Side-chain replacements in a minibinder against a Weeksellaceae methyltransferase domain-containing protein

The starting design is an 81-residue minibinder that lays its second and third helices against a largely helical face of the target, a methyltransferase domain-containing protein from Weeksellaceae. All structures and binding effects described here are computed, not measured.

Target sequence: MNYNLIAPYYHSLSQLFFLNRQHQAHFLILNHLKNGDQLLWVGGGAGKFIPELEKLNLELEIDYVDFSSKMIEFAQKETTSNVKINFIVADIFEFKTNKSYDVIMTTFLFDHFQQKRAEELFIQLRNYLRPKGIWFYVDFVQNQKGWQKRITAIMLRFFRIAIGLTISELPEMHSIFDQYFKAIERQHFFKKYIESIVYQKK

Starting design: DELREFVERLLRQPTLNAESVQDAVFDLLKQDDSPRADAIVRELFRQIYAPSRRGPAGFYSAEFNAAMKRLLRQILAVLDQ

A model of the two together, with the target as the first chain:
Amino acid sequence: MNYNLIAPYYHSLSQLFFLNRQHQAHFLILNHLKNGDQLLWVGGGAGKFIPELEKLNLELEIDYVDFSSKMIEFAQKETTSNVKINFIVADIFEFKTNKSYDVIMTTFLFDHFQQKRAEELFIQLRNYLRPKGIWFYVDFVQNQKGWQKRITAIMLRFFRIAIGLTISELPEMHSIFDQYFKAIERQHFFKKYIESIVYQKK
Amino acid sequence: DELREFVERLLRQPTLNAESVQDAVFDLLKQDDSPRADAIVRELFRQIYAPSRRGPAGFYSAEFNAAMKRLLRQILAVLDQ
Repeated sequence: MNYNLIAPYYHSLSQLFFLNRQHQAHFLILNHLKNGDQLLWVGGGAGKFIPELEKLNLELEIDYVDFSSKMIEFAQKETTSNVKINFIVADIFEFKTNKSYDVIMTTFLFDHFQQKRAEELFIQLRNYLRPKGIWFYVDFVQNQKGWQKRITAIMLRFFRIAIGLTISELPEMHSIFDQYFKAIERQHFFKKYIESIVYQKK
Repeated sequence: DELREFVERLLRQPTLNAESVQDAVFDLLKQDDSPRADAIVRELFRQIYAPSRRGPAGFYSAEFNAAMKRLLRQILAVLDQ
């Protein structure tokens, strides 16, 4: 079996495992968007949350970056009128733009990378964020309890087999976010295993 | 206990959704640290990510429902030990 043909379907494995739990974790951002906002969204996957953005009746412009061309194909099927989406198949580390954004959304993105790579990506993306900009961060919780660690270990091993994920532990992201951002709202989902945080640039 | 009652309620339903089974499995891990509980989590991953689950009907099949009921009975077996 060609692993690369299977990998696009497994890119969103966390979405399949958690079903609607990941979807619910996106809703926190809806109270923080303004008409005319320019967004960079990494990790939107198959675009299941795009209809919720459209329902806001806000004129939004989104650069929608995903490594998986298959996920972009699914996301492109969503019909929008007020939300303008520029779909980009790219490795986010190779993504370059002259744009600055009002909002960055990273949804189940950092859980793919070792600590050093996650920190490099954070710095790269932070440079695209405008002053007073907002970063919407969704991922598995930090400071995990014993049972959460057991689930995470099993999950990471499973993803290593399924999509070649190489990490053995989740990157710690709160420390670097706290250096440059203030958490202005946070929520937990799915037995406090998933967190959503709205970070505002200091 | 609350988990046993929840699992027994789920087993009485003619069809199951995967999210309710995930809730039961995660609640088991919160109170049981045995290798048997870990095996139940691994089986849940295997069932959710089986190739036959890809597509709209995969999580609503009789096969999936039977697999989920088997997982719930395994939870009861752990609770009975």

The binder's Phe26, Phe45 and Tyr49 cover a hydrophobic surface that includes the target's Phe17, Ile151, Ile154 and Phe158. Around it, the binder's Asp23, Asp27 and Asp38 form salt bridges with the target's Arg21, Lys191 and Arg150, respectively. Each new design is made from, and compared with, the best so far, called the baseline.

1. D23N, in helix 2, makes predicted binding much weaker. The binder's Asp23 pairs with the target's Arg21; asparagine keeps the shape but drops the charge, leaving a hydrogen bond. The binder's Glu19 also loses its hold on the target's Leu19 and the Asn20 backbone. A loosening of this polar edge may explain the result.

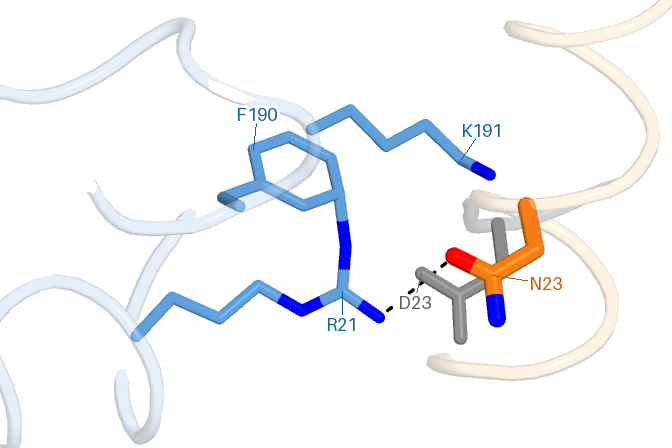
D23N with the target's Arg21, Phe190 and Lys191, showing the old side chain in gray, the new one in orange and target residues in blue. The close-ups each come from a single predicted structure, whose polar contacts are dashed; the text counts only contacts that most of the models share.

2. With D23Q, S34Y and Y49I, the design falls far behind in the prediction. It has no reliable docked position. The baseline's Tyr49, in helix 3, hydrogen-bonds to the target backbone and lies against Leu13, Leu16, Phe17, Phe158 and Phe159, a role the shorter, nonpolar isoleucine is unlikely to fill. However, the acid at binder position 23 is gone too, and loop position 34 becomes bulky, so the cause is unresolved.

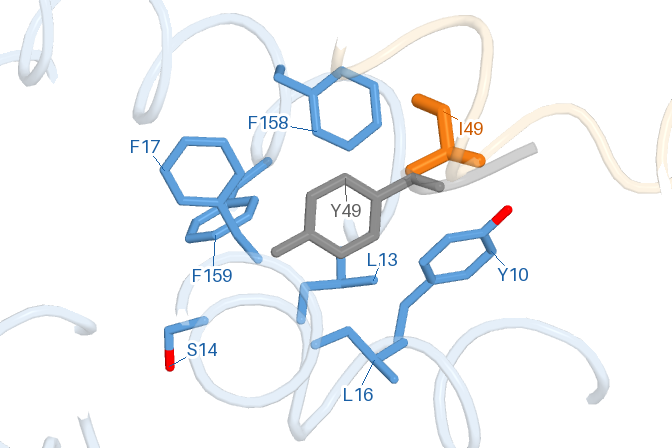
Y49I laid onto the earlier design's pose, near the target's Leu13, Leu16, Phe17, Phe158 and Phe159.

3. R42M, in helix 3, improves predicted binding. The binder's arginine contacts only the target's Ile154, whereas methionine also reaches Arg157 and Phe158. Added packing probably helps, as may removing a positive charge near the target's Arg157. This design becomes the baseline.

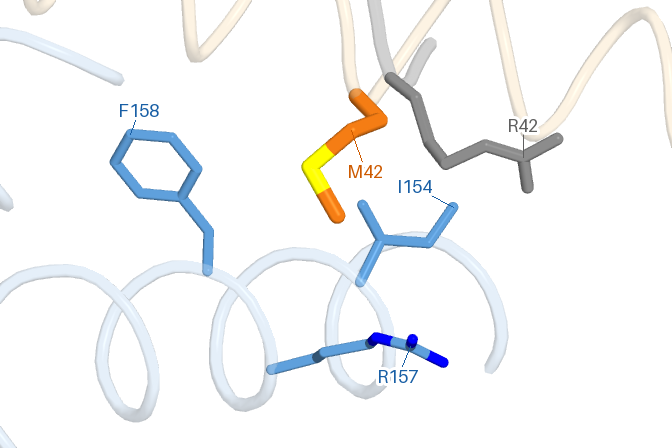
R42M beside the target's Ile154, Arg157 and Phe158.

4. The design with D27K, L29R and R46H is predicted to bind far more weakly. Its placement is uncertain. In the baseline, Asp27 pairs with the target's Lys191, Leu29 rests on the target's Arg150 and Ile151, and Arg46 is peripheral. Putting positive charges at binder positions 27 and 29, opposite positive target residues, plausibly causes repulsion, though neither is tested alone.

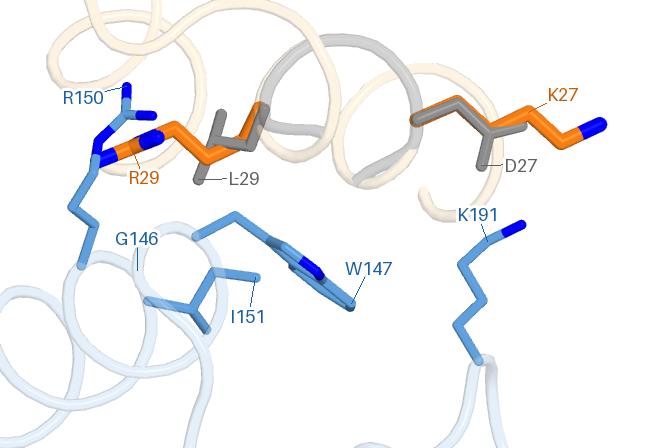
L29R and D27K laid onto the earlier design's pose, near the target's Trp147, Arg150, Ile151 and Lys191.

5. D23E with A37Q sharply reduces predicted binding. No dependable pose emerges. Glutamate retains the binder's charge opposite the target's Arg21 but is longer, while glutamine replaces a helix 3 alanine that just brushes the target's Arg150. Either larger side chain could fit poorly; keeping the charge does not by itself protect the design.

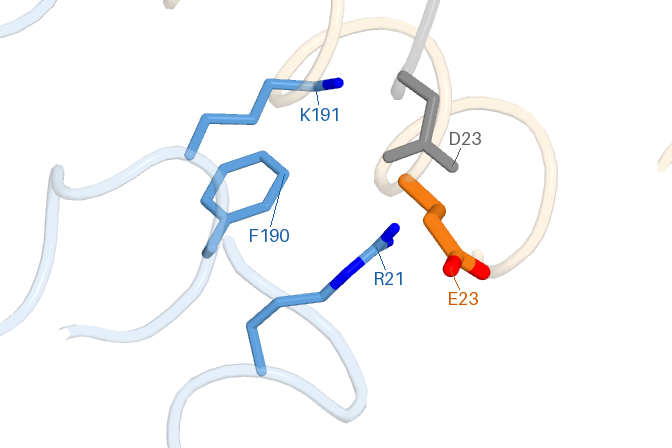
D23E laid onto the earlier design's pose, near the target's Arg21, Phe190 and Lys191.

6. Predicted binding is much weaker with F26V. In helix 2, the binder's Phe26 spans the target's Ile151, Phe190 and Lys191. Valine keeps the latter pair and touches Trp147, but misses Ile151, and the binder's neighboring Asp27 loses its salt bridge. A small, branched side chain seems unable to fill the space as the ring does.

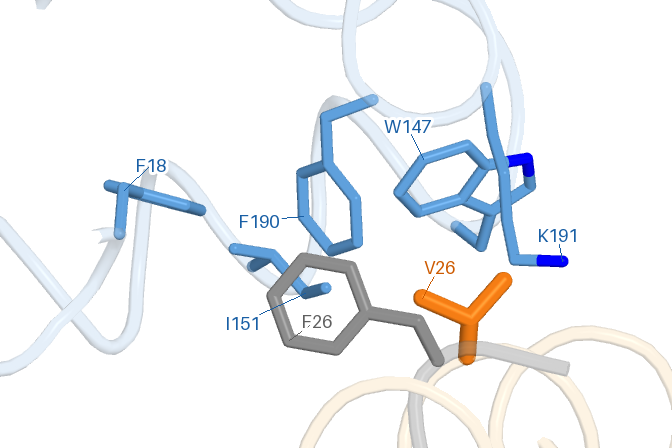
F26V among the target's Trp147, Ile151, Phe190 and Lys191.

7. Q22G, D33F and I48F together come out far behind in the prediction. The complex cannot be modelled with confidence. Glycine removes the helix 2 side chain that hydrogen-bonds to the target's Arg21 and rests on Phe190, and it tends to destabilize helices. The new rings occupy a binder loop near the target's Arg150 and a helix 3 site over the target's Leu16 and Phe17. Their effects cannot be separated from glycine's.

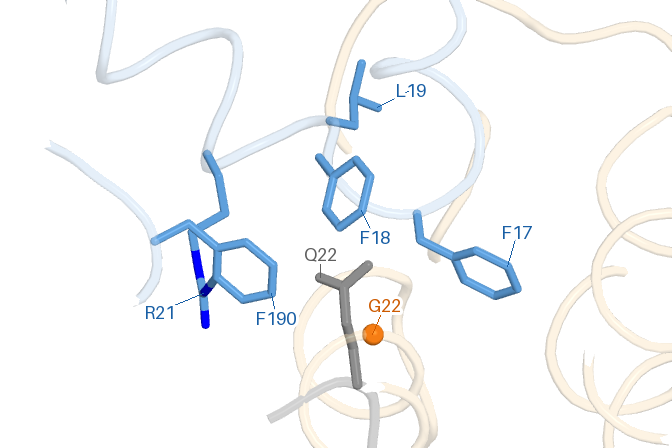
Q22G near the target's Phe17, Arg21 and Phe190.

8. F26M and K30L, both in helix 2, greatly reduce predicted binding. The binder's Met26 keeps the ring's partners and adds the target's Trp147. Its Leu30 still touches Trp147 and removes a positive charge near the target's Lys191, although the binder's Asp23 no longer packs against that lysine. These contacts do not explain so large a drop; flexible methionine may simply fit less snugly than a ring.

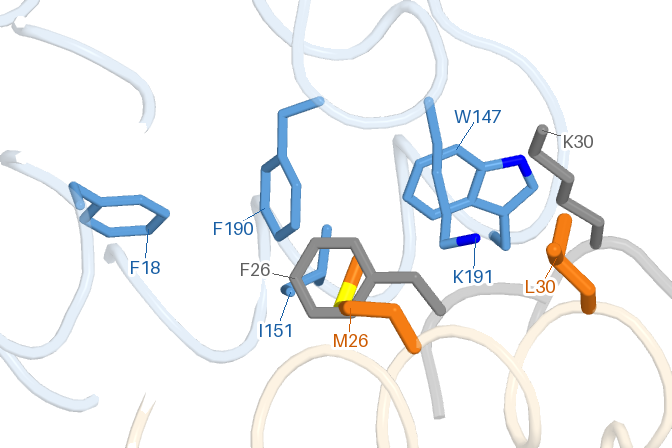
F26M and K30L near the target's Trp147, Ile151, Phe190 and Lys191.

9. Combining I48L and S52A gives much weaker predicted binding. The binder's Ile48 covers the target's Leu16 and Phe17, while leucine reaches only Phe17, and the loop alanine at 52 adds just glancing contact. The binder's Phe45 also loses the target's Phe158. Helix 3 may be sensitive to side-chain shape here, though the two replacements are not isolated.

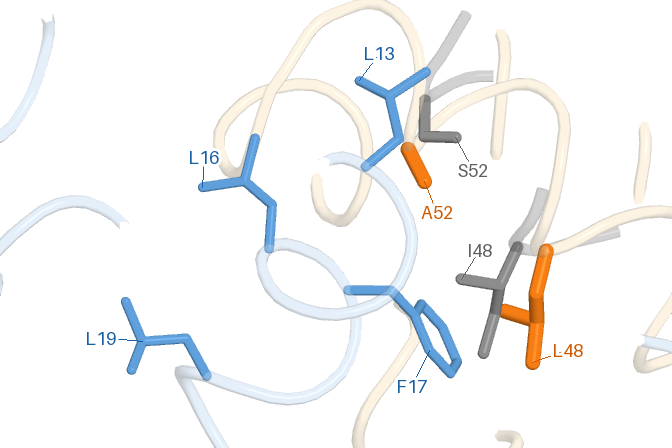
I48L and S52A beside the target's Leu13, Leu16, Phe17 and Leu19.

10. E19D, A37M and M42Q put the design far behind in the prediction. Shortening the binder's Glu19, in helix 2, forfeits its hydrogen bond to the target's Asn20 backbone, leaving a backbone hydrogen bond with Arg21. The binder's Gln42 only grazes the target's Ile154 and Arg157, where methionine packs well, and Met37 adds little. Contact thus thins on both helices, and both losses may contribute.

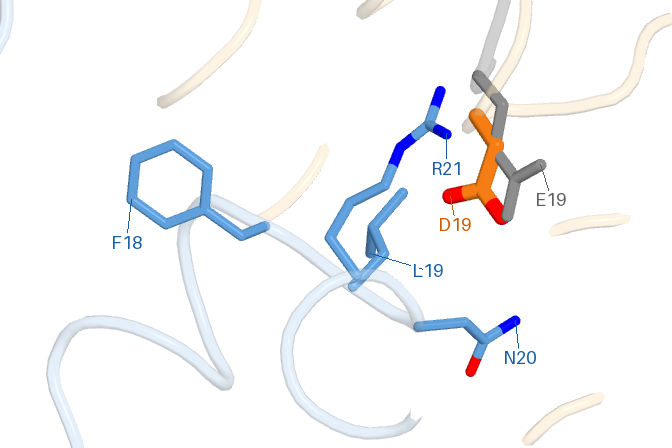
E19D near the target's Leu19, Asn20 and Arg21.

11. With V41L and I48F, both in helix 3, predicted binding is stronger. The binder's Leu41 keeps valine's contact with the target's Ile154 and extends to Ile151. Its Phe48 stays on the target's Phe17 and trades Leu16 for Leu19. Larger hydrophobic side chains appear to fill this surface better, and the result suggests that I48F alone does not account for design 7. Both replacements enter the baseline.

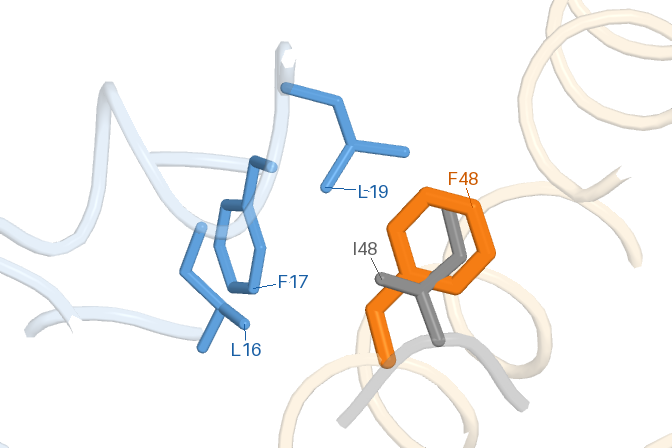
I48F beside the target's Leu16, Phe17 and Leu19.

12. D23H, S52W and R54I leave predicted binding essentially unchanged. The binder's His23 gives up the salt bridge but hydrogen-bonds to the target's Arg21 and Lys191 and packs against Phe190. These added contacts may compensate in a way Asn23 does not, so an acid is not indispensable. Neither new loop residue holds steady contact with the target. The baseline stays as it is.

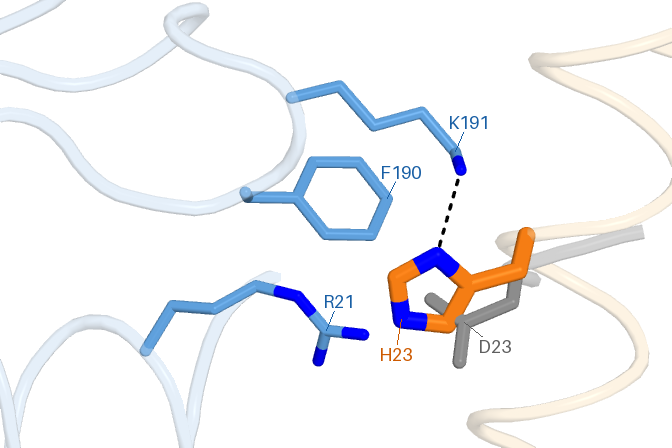
D23H with the target's Arg21, Phe190 and Lys191.

13. For D38Y with G55Y, predicted binding is greatly reduced. The docked position is uncertain. The baseline's Asp38, in helix 3, pairs with the target's Arg150 and touches Ile154; tyrosine removes that charge and adds bulk. Replacing the binder's Gly55, near the target's Tyr9 and Tyr10, could also strain its loop.

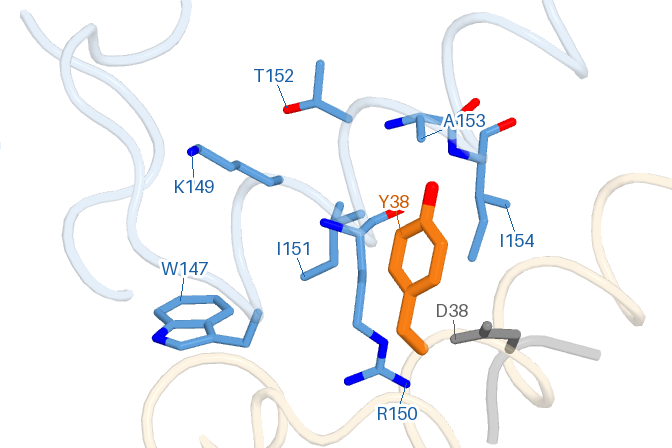
D38Y laid onto the earlier design's pose, near the target's Arg150, Ile151 and Ile154.

14. F48H is predicted to bind much more weakly. The binder's histidine still touches the target's Phe17 but loses Leu19. The binder's Glu19 and Gln22 also lose polar bonds to the target's Arg21. A smaller, more polar ring probably suits this hydrophobic patch poorly, with effects that spread to helix 2.

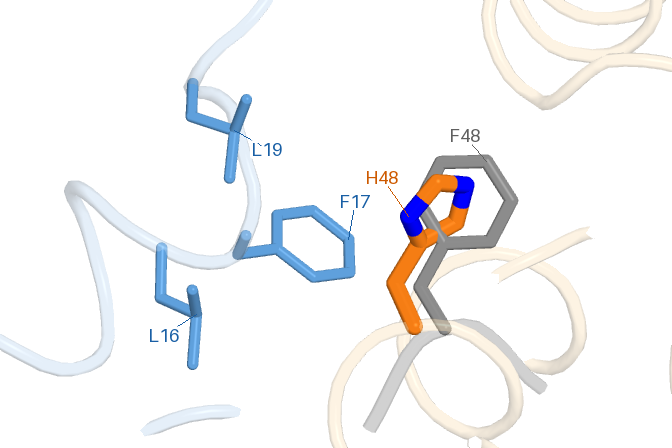
F48H beside the target's Leu16, Phe17 and Leu19.

15. The combination of F26A, K30M and F45M comes out behind in the prediction. The binder's Ala26 loses the target's Phe18, Ile151 and Tyr193, while Met30 stays on the target's Trp147. In helix 3, Met45 exchanges the target's Ile154 for Phe159. Lost aromatic packing is a likely cause, but the contacts do not explain why this drop is milder than that of F26V alone.

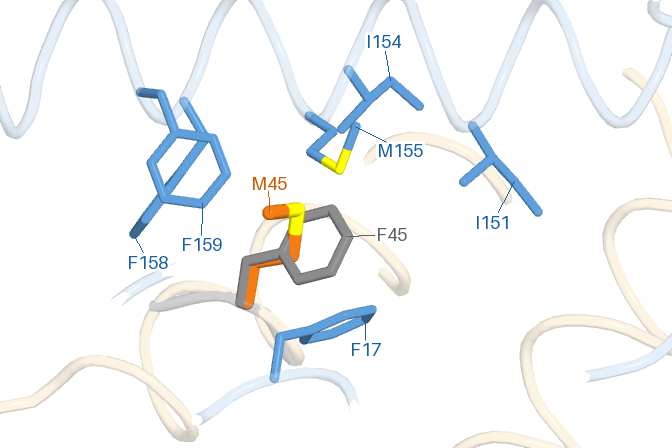
F45M among the target's Phe17, Ile154, Met155, Phe158 and Phe159.

16. A37M with D38I makes predicted binding far weaker. No reliable pose is found. Isoleucine cannot reproduce the salt bridge from the binder's Asp38 to the target's Arg150, and methionine adds bulk next door. Together with design 13, this suggests that the acid matters, although it is never replaced alone.

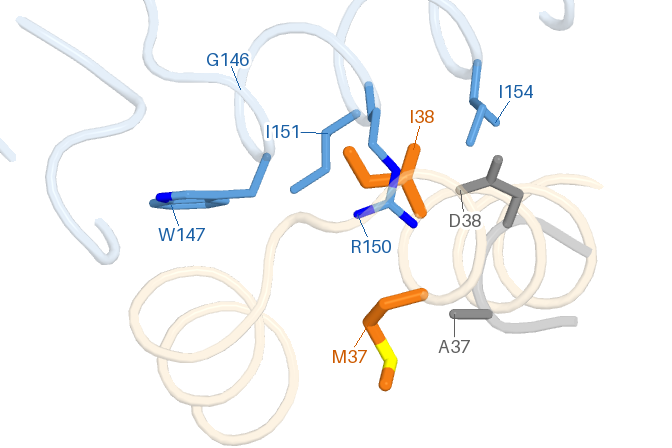
D38I and A37M laid onto the earlier design's pose, near the target's Arg150, Ile151 and Ile154.

17. With L29F, M42E and S52G, the design is predicted to bind more tightly. The binder's Phe29 keeps the backbone hydrogen bond to the target's Arg150 and widens its packing from Ile151 to include Trp147, Arg150 and Ile154. The binder's Glu42 trades methionine's packing for a salt bridge with the target's Arg157, while Gly52 gives up serine's contacts. The ring and the charge pair are plausible contributors, and all three replacements are kept.

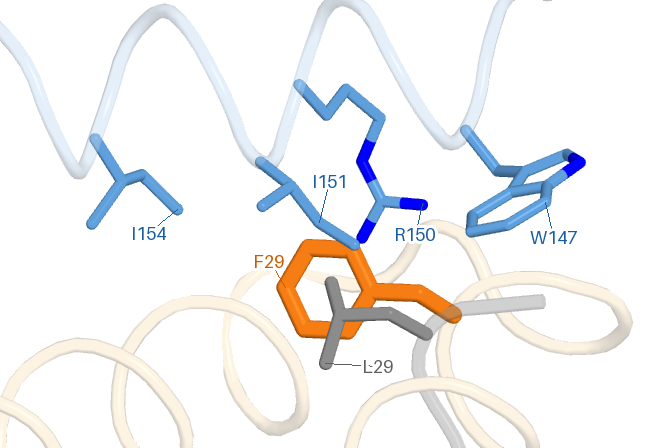
L29F among the target's Trp147, Arg150, Ile151 and Ile154.

Design 17 is the best overall, with a confidently modelled interface and much stronger predicted binding than the start. It carries L29F, V41L, R42E, I48F and S52G.

Final design: DELREFVERLLRQPTLNAESVQDAVFDLFKQDDSPRADAILEELFRQFYAPGRRGPAGFYSAEFNAAMKRLLRQILAVLDQ

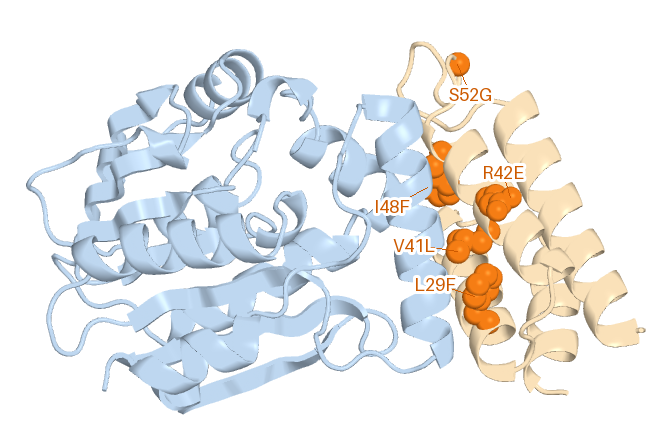
The whole final complex, with the target in pale blue, the binder in pale orange and side chains that differ from the start as orange spheres.

The predictions favor a binder that covers the target's hydrophobic surface with large side chains. On the binder, that means Phe26 over the target's Ile151 and Phe190, Phe29 and Leu41 over Ile151 and Ile154, and Phe45, Phe48 and Tyr49 around Phe17. The evidence is most direct at binder positions 26 and 48, where single replacements are tested.

At the rim, the predictions favor binder acids at 23, 27, 38 and 42, facing the target's Arg21, Lys191, Arg150 and Arg157, with Glu19 and Gln22 supplying hydrogen bonds. Histidine appears tolerated at binder position 23, and methionine improves on arginine at 42. They disfavor asparagine at 23, smaller side chains at 26 and a polar ring at 48. Less certainly, because the replacements come in groups, they disfavor positive charges at 27 and 29 and bulky uncharged residues in place of Asp38.